Researcher: The surface this nanobody covers is a largely helical patch on a bacterial HTH hxlR-type domain-containing protein.

Target sequence: MEEKKSKKVSVKFMVEDIIGCKWSISILDLLNHGICRPGAMRREIDGLTTKVLNERLKKLLRYKIVIKHEYDEVPPRVEYKFTEFGTKFLRIVNEIQALQLEINPKEE

Starting nanobody: QLQLVESGGGLVQAGGSMRLSCAASGSISNYKMGWHRQAPGKQRELVAAILLESTKYDDSVKGRFTISRDNTKNTVYLQMNSLKVEDTAVYYCARLSLSNPRATYWGQGTQVTVSS

Predicted starting complex, target first:
């Protein structure tokens, strides 16, 4: 028997799943600062591969934290943007980073 | 497009105080904001940063400088007390990227000169 409640993904689970993945917080930070194109995101993070970036973005899409926009240009331009829910989710991430400011004099 | 405009700089005697202001053209409440300074011939260095309720200071200014903000006015402040000649620099307001310094927005800077 399928229960709609049993199939919903909790925000607690989203946080655990996203924060446990390397680069996820960095990708969210880049988006928050207007770096919305996958190619630009990849160039800003040393060691980030296209495969891993796409996996992270797909997860953020699945959780409805971001949406994908495709612009009809030559060559085609793809951008990711926060949803309203995603903007609220980012506040959780910002609280984590604010605590990091207090305990580590060097930035990550 | 975000604009950051610093004000409040000028000439002050050593031991004095000065308050810098940074007016942002958009919301700052969910961003890491900071003050950097650049002395002649030196690289720009972080002086203070604020994100939400948390602050960070360079060791050279701890106890003398206080960063704060007013989210309703989209304004960041740097209260500078017990000023020293070595605090002389151009002070820049910034909206800082946590992951990439190249994504940082900078103001035009305000000169602070501390005379002995």
């Amino acid at each position: 028997m399928e229960e709609k409640k049993s199939k919903k993904v909790s925000v607690k689970f989203m946080v655990e799943d996203i924060i446990g993945c390397k680069w996820s917080i960095s990708i969210l930070d880049l988006l928050n600062h207007g770096i919305c194109r996958p190619g630009a995101m990849r160039r800003e993070i040393d060691g980030l591969t296209t495969k891993v970036l796409n996996e992270r973005l797909k997860k953020l899409l699945r959780y409805k934290i971001v949406i994908k926009h495709e612009y009809d240009e030559v060559p085609p331009r793809v951008e990711y943007k926060f949803t309203e829910f995603g903007t609220k989710f980012l506040r959780i991430v910002n609280e984590i980073q604010a605590l990091q400011l207090e305990i580590n004099p060097k930035e990550e | 497009q975000l604009q950051l405009v610093e004000s409040g700089g000028g000439l002050v005697q050593a031991g004095g105080s000065m308050r810098l202001s940074c007016a942002a053209s958009g919301s700052i409440s969910n961003y890491k904001m900071g003050w950097h300074r650049q002395a002649p011939g030196k690289q720009r260095e972080l002086v203070a940063a604020i994100l939400l309720e948390s602050t960070k200071y360079d060791d050279s200014v701890k106890g003398r400088f206080t960063i704060s903000r007013d989210n309703t006015k989209n304004t960041v402040y740097l209260q500078m007390n017990s000023l020293k000649v070595e605090d002389t620099a151009v002070y820049y307001c910034a909206r800082l990227s946590l992951s990439n310094p190249r994504a940082t927005y900078w103001g035009q800077g305000t000169q602070v000169t501390v005379s002995s």

Modeller: All structures and binding outcomes here are computed predictions, not measurements. Numbering is sequential along each chain, with no antibody scheme.

Researcher: Might the binder with S to N at position 97 and R to H at position 102 bind more poorly?

Modeller: No; predicted binding is similar. Neither the start nor this CDR3 variant docks reliably, so contacts explain nothing. The start remains the running best.

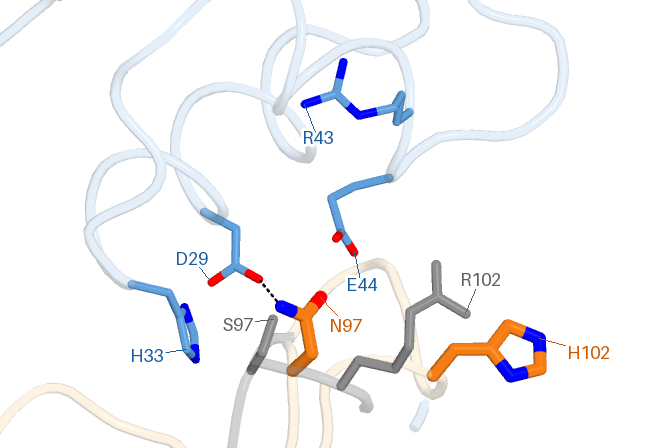
Binder substitutions at 97 and 102 near target D29, H33, R43 and E44, with old side chains gray, new ones orange and target residues blue. These views use one predicted model apiece and draw its polar contacts as dashes; the text follows the consensus of the predictions, so the two can differ.

Researcher: What is the expected effect of Y to L at position 31, S to L at 54 and R to Y at 95?

Modeller: They are expected to diminish binding. Each CDR changes, but with placement still uncertain, no contact accounts for it.

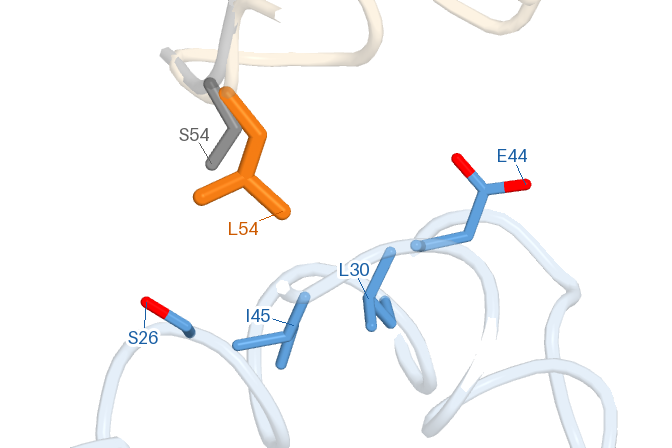
S to L at 54, with the old binder laid onto the new pose, near target S26, L30 and E44.

Researcher: What would S to N at position 99 do to binding?

Modeller: Strengthen it, by prediction. The binder now docks credibly, with N99 in CDR3 against target S26. That contact may help, though there is no reliable earlier pose for comparison. This becomes the running best.

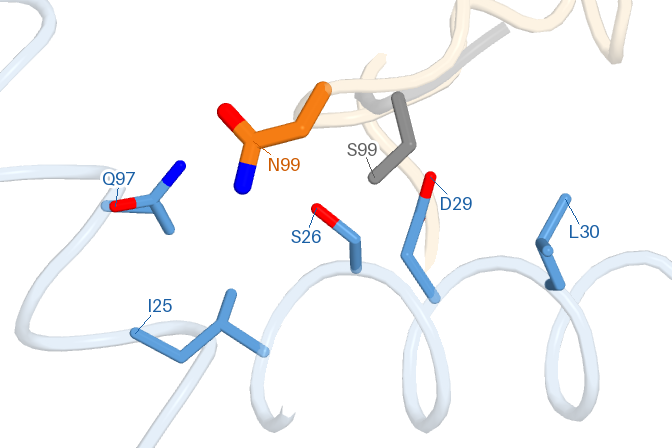
S to N at 99, near target I25, S26 and D29.

Researcher: Describe the change in predicted affinity from L to H at position 52.

Modeller: Predicted affinity falls sharply. L52 in CDR2 lies against target N94, E95 and A98, while H52 leaves the docking uncertain. A polar ring probably fits that helical surface less well than leucine.

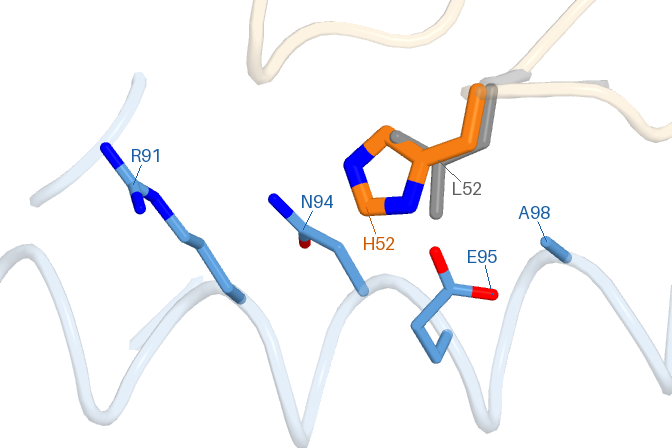
L to H at 52, near target N94, E95 and A98.

Researcher: Do S to N at position 97 and A to L at 103 improve affinity?

Modeller: No, predicted affinity drops. In CDR3, N97 adds a hydrogen bond to target H33, while residue 103 moves from target H33 to I35. Binder L52, R95 and L98 lose their packing against target A98, H33 and Q97 respectively, which may outweigh the new bond.

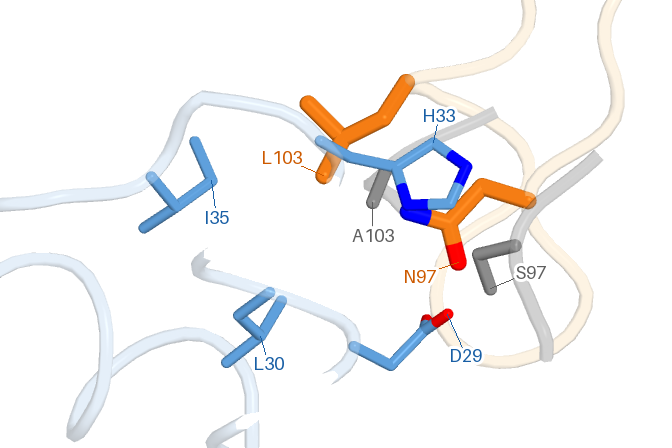
Substitutions at 97 and 103, near target H33 and I35.

Researcher: Is binding gained or reduced with L to K at position 52, N to L at 99 and R to V at 102?

Modeller: Greatly reduced, by prediction, with no dependable pose. Valine cannot keep the salt bridges from binder R102 to target E44 and D46. The side chains facing target A98 and S26 change too, so the cause is unresolved.

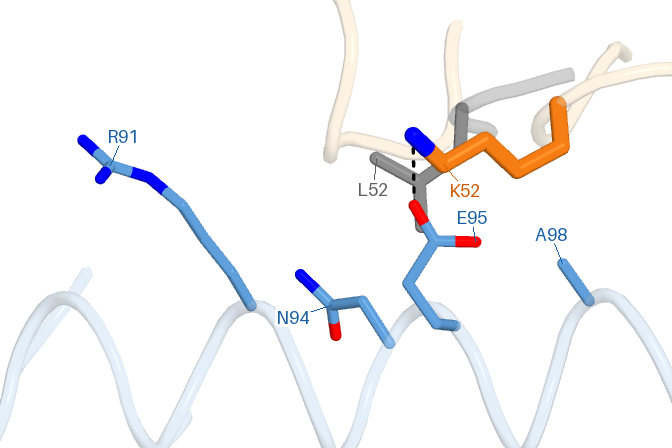
L to K at 52, near target N94, E95 and A98.

Researcher: Might S to D at position 97 make binding poorer?

Modeller: Yes, much poorer binding is expected. Binder S97 rests against target H33, whereas the variant cannot be placed reliably. Its new negative charge may be repelled by nearby target D29.

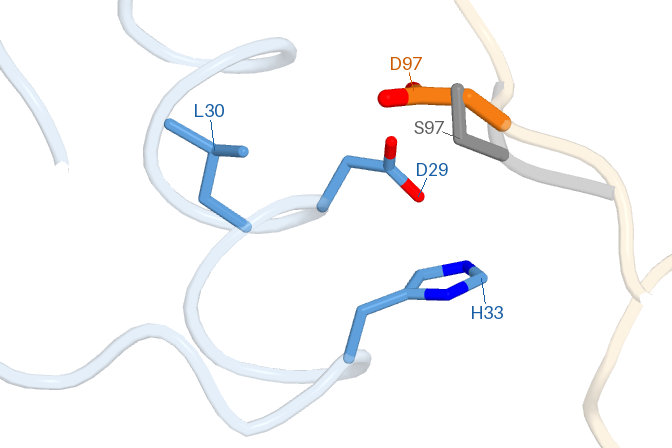
S to D at 97, laid onto the earlier pose, near target D29 and H33.

Researcher: What effect is expected from S to R at position 54, R to K at 95 and N to E at 100?

Modeller: Diminished binding is expected, and the pose becomes uncertain. Beforehand, binder S54 hydrogen-bonds to target A98 and E102, binder R95 touches target H33, and binder N100 hydrogen-bonds to target S26 and D29. Glutamate could repel D29, but this round isolates nothing.

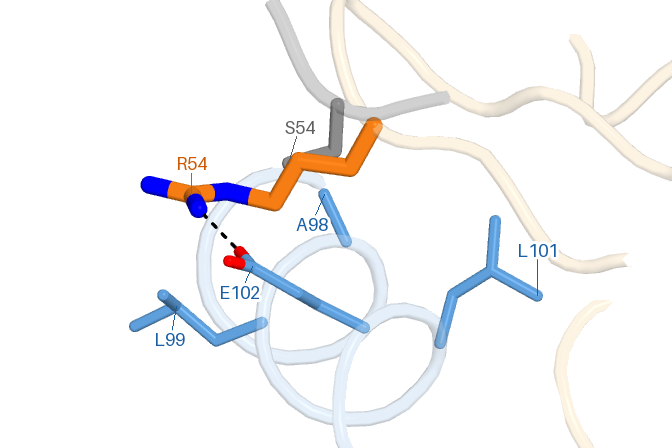
S to R at 54, near target A98 and E102.

Researcher: What would you expect A to N at position 103 to do?

Modeller: It is predicted to weaken binding greatly. Binder A103 sits against target H33, and N103 gives no trustworthy pose. A small methyl group may fit there better than a larger, polar amide.

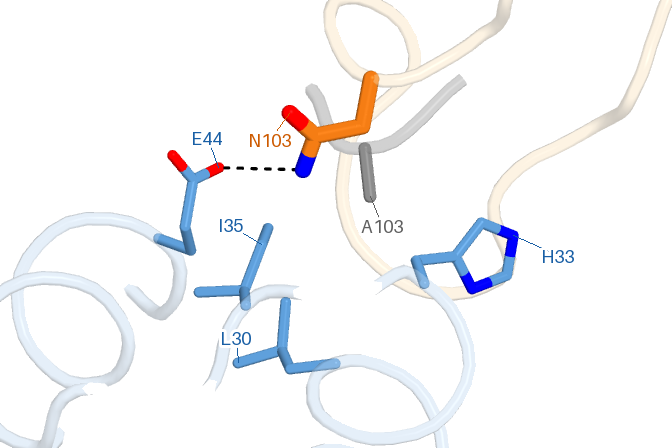
A to N at 103, near target H33 and I35.

Researcher: Describe the change from K to S at position 56 and L to S at 96.

Modeller: Predicted affinity falls. S56 in CDR2 still meets target L101 and adds P105, and binder A49 also reaches L101. S96 in CDR3 keeps its backbone bond to target H33 but loses target E108. Binder L51 and R95 also slip off target N94 and H33, so the losses may dominate.

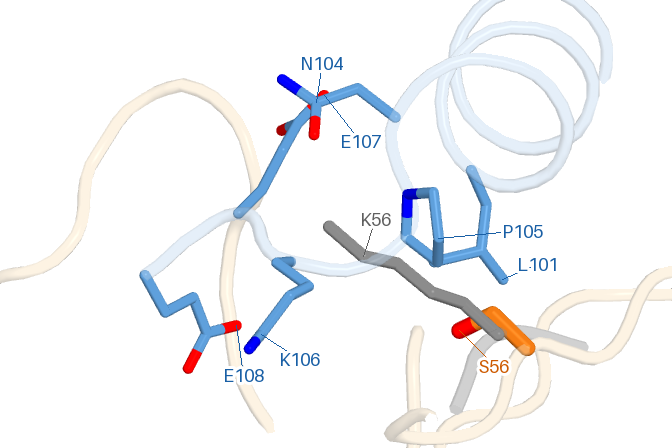
K to S at 56, near target L101 and P105.

Researcher: Does affinity improve with S to A at position 97, P to N at 101 and Y to E at 105?

Modeller: Yes, predicted affinity improves, and all three CDR3 substitutions join the running best. Residue 97 trades packing against target H33 for a graze with D29, binder N101 now brushes target L101, and residue 105 still has no lasting contact.

The benefit may be indirect, since the pose shifts. Binder A49 reaches target L101, binder L98 reaches target I25, and binder R95 hydrogen-bonds to target H33. Meanwhile, binder N30 and L51 leave target N94, and binder L96 loses its backbone bond to H33.

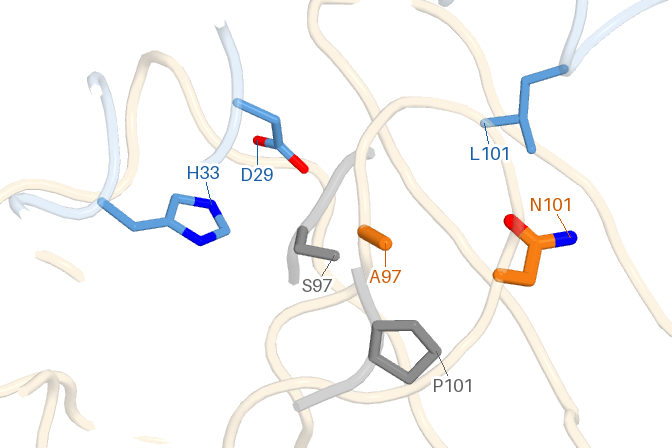
Substitutions at 97 and 101, near target D29, H33 and L101.

Researcher: Is binding gained or reduced with S to D at position 54?

Modeller: Predicted binding is sharply reduced. S54 in CDR2 nestles against target A98 and E102, hydrogen-bonding to the A98 backbone and to E102. Aspartate lacks serine's donor hydroxyl and probably repels E102; no convincing pose remains.

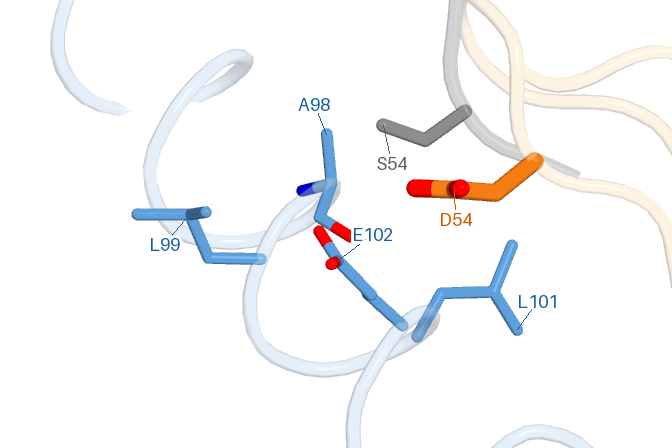
S to D at 54, near target A98 and E102.

Researcher: Might L to Y at position 52, T to N at 55 and A to R at 97 give poorer binding?

Modeller: Yes, far poorer binding is expected. Binder Y52 loses target A98 and binder L98 loses target I25, while residue 55 still skims target L101 and E102. Yet binder R97 gains a salt bridge to target E44, and it joins binder L96 and T104 in new contacts with target H33. The contacts alone don't explain so large a fall.

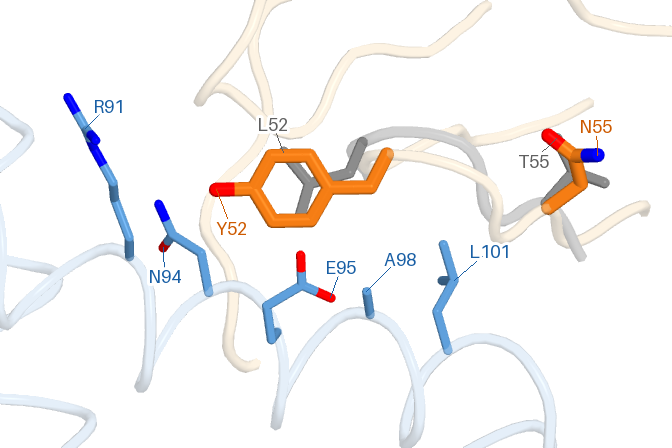
Substitutions at 52 and 55, near target N94, E95, A98 and L101.

Researcher: What is the expected effect of N to S at position 99?

Modeller: Essentially none is expected. Binder S99 keeps the hydrogen bond to target S26 and loses contact with target I25. Asparagine's earlier advantage thus seems to depend on its surroundings. The running best keeps N99.

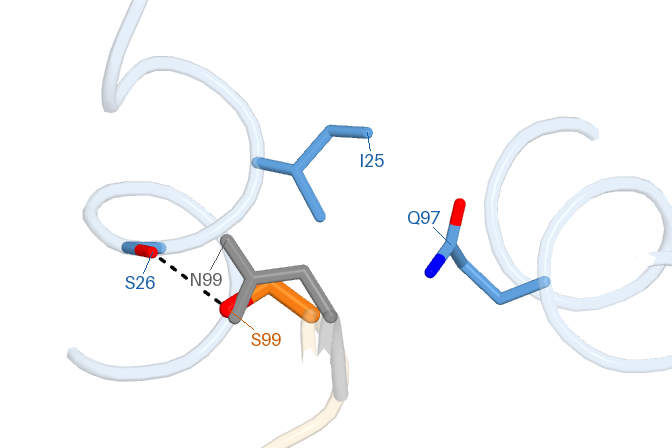
N to S at 99, near target I25 and S26.

Researcher: What would Y to N at position 31 and S to L at 54 do?

Modeller: They are predicted to weaken binding greatly, leaving the docking unclear. Y31 in CDR1 lies against target N32 and H33 and bonds to the N32 backbone, which shorter asparagine may miss. Leucine also cannot supply the hydroxyl of binder S54, so either substitution could matter.

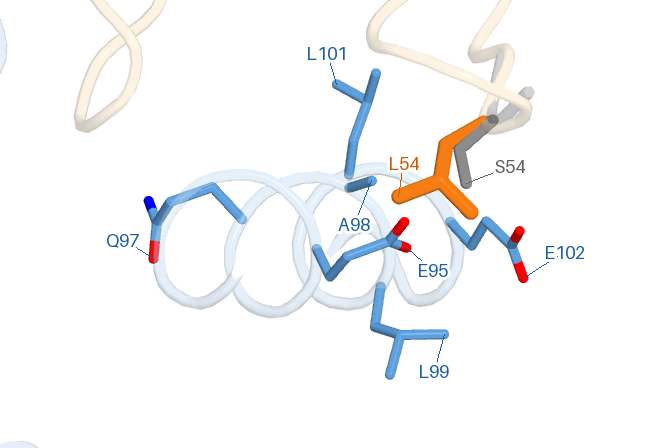
S to L at 54, laid onto the earlier pose, near target A98 and E102.

Researcher: Describe the change from I to F at position 50, S to G at 54 and R to L at 95.

Modeller: Predicted affinity falls steeply, with no reliable placement. I50 in CDR2 only grazes target L101, but the other substitutions remove side chains that hydrogen-bond to target A98, E102 and H33, a plausible cost.

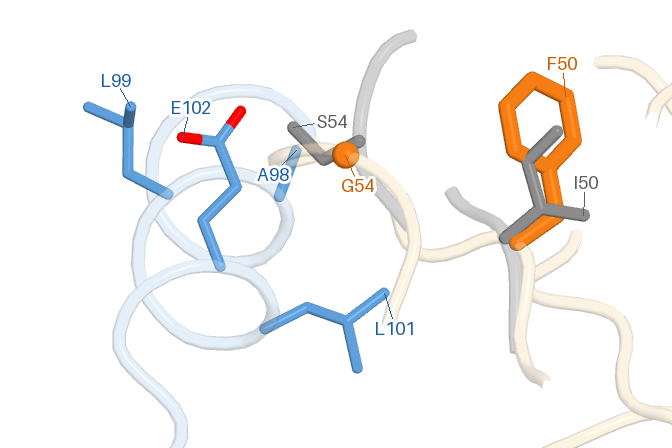
Substitutions at 50 and 54, laid onto the earlier pose, near target A98, L101 and E102.

Researcher: Do S to K at position 54 and L to R at 98 improve affinity?

Modeller: No, predicted affinity drops steeply and the pose is doubtful. L98 in CDR3 sits among target I25, D29 and Q97, its backbone bonding to the latter two. Burying arginine there may be costly, as may losing binder S54.

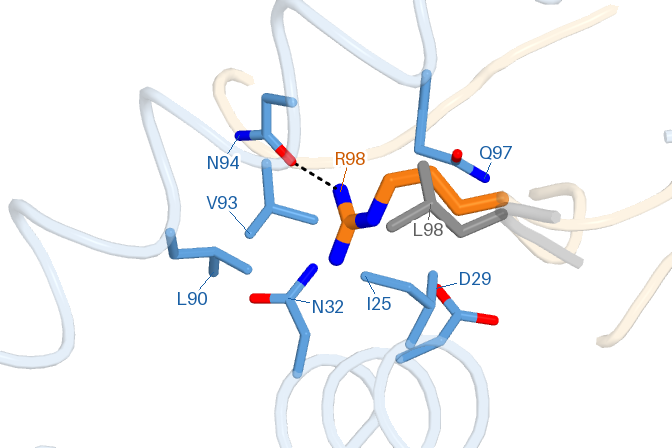
L to R at 98, near target I25, D29 and Q97.

Researcher: Is binding gained or reduced with Y to S at position 31 and K to L at 56?

Modeller: Gained, by prediction, and both enter the running best. Binder S31 exchanges tyrosine's contacts for a hydrogen bond to target H33. Binder L56 meets target L101 as lysine does, perhaps with a better hydrophobic match. Neither can be credited alone.

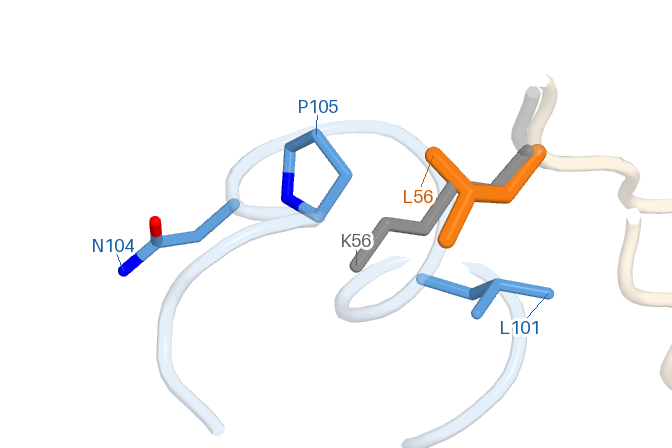
K to L at 56, near target L101, N104 and P105.

Researcher: Might S to L at position 54 and L to F at 96 give poorer binding?

Modeller: Yes, much poorer binding is expected, without a credible pose. Binder L96 has no stable target contact, so losing the hydrogen bonds of binder S54 is a plausible cause, though phenylalanine could also disturb CDR3.

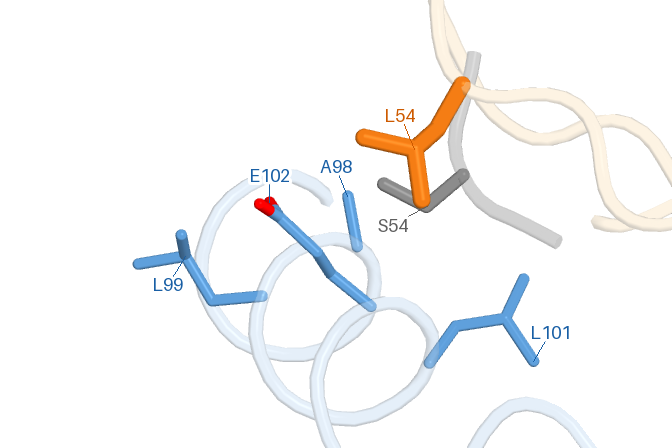
S to L at 54, near target A98, L101 and E102.

Researcher: Which design ranks best overall?

Modeller: The one carrying S31, L56, A97, N99, N101 and E105. Its predicted binding is far better than the start's, with moderate confidence in the interface.

Its sequence: QLQLVESGGGLVQAGGSMRLSCAASGSISNSKMGWHRQAPGKQRELVAAILLESTLYDDSVKGRFTISRDNTKNTVYLQMNSLKVEDTAVYYCARLALNNNRATEWGQGTQVTVSS

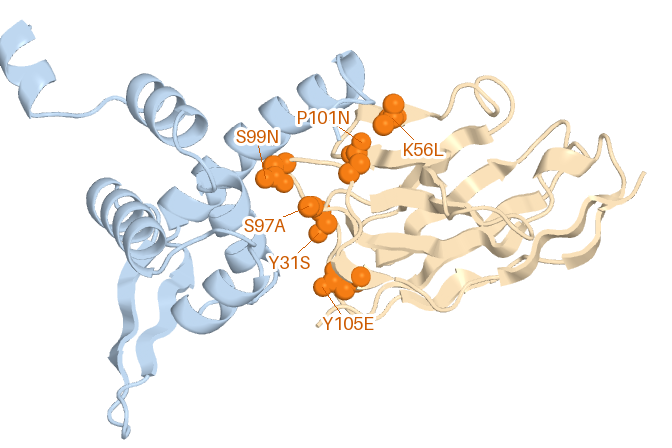
The whole final complex, with the target pale blue, the binder pale orange and side chains that differ from the start as orange spheres.

Researcher: What does this target want from a binder?

Modeller: In CDR2, the predictions favor serine at 54 as a small hydrogen-bond donor to target A98 and E102. Around it they favor aliphatic side chains: binder L51 and L52 around target A98, and binder A49 and L56 against target L101.

In CDR3, they favor leucine at 98 among target I25, D29 and Q97, asparagine or serine at 99, and alanine at 103. Binder S31 and R95 supply hydrogen bonds to target H33.

The clearest things to avoid, each predicted to be costly alone, are aspartate at 54 or 97, histidine at 52 and asparagine at 103. Replacing binder R95 or L98 also looks unfavorable, though that evidence comes only from combined substitutions.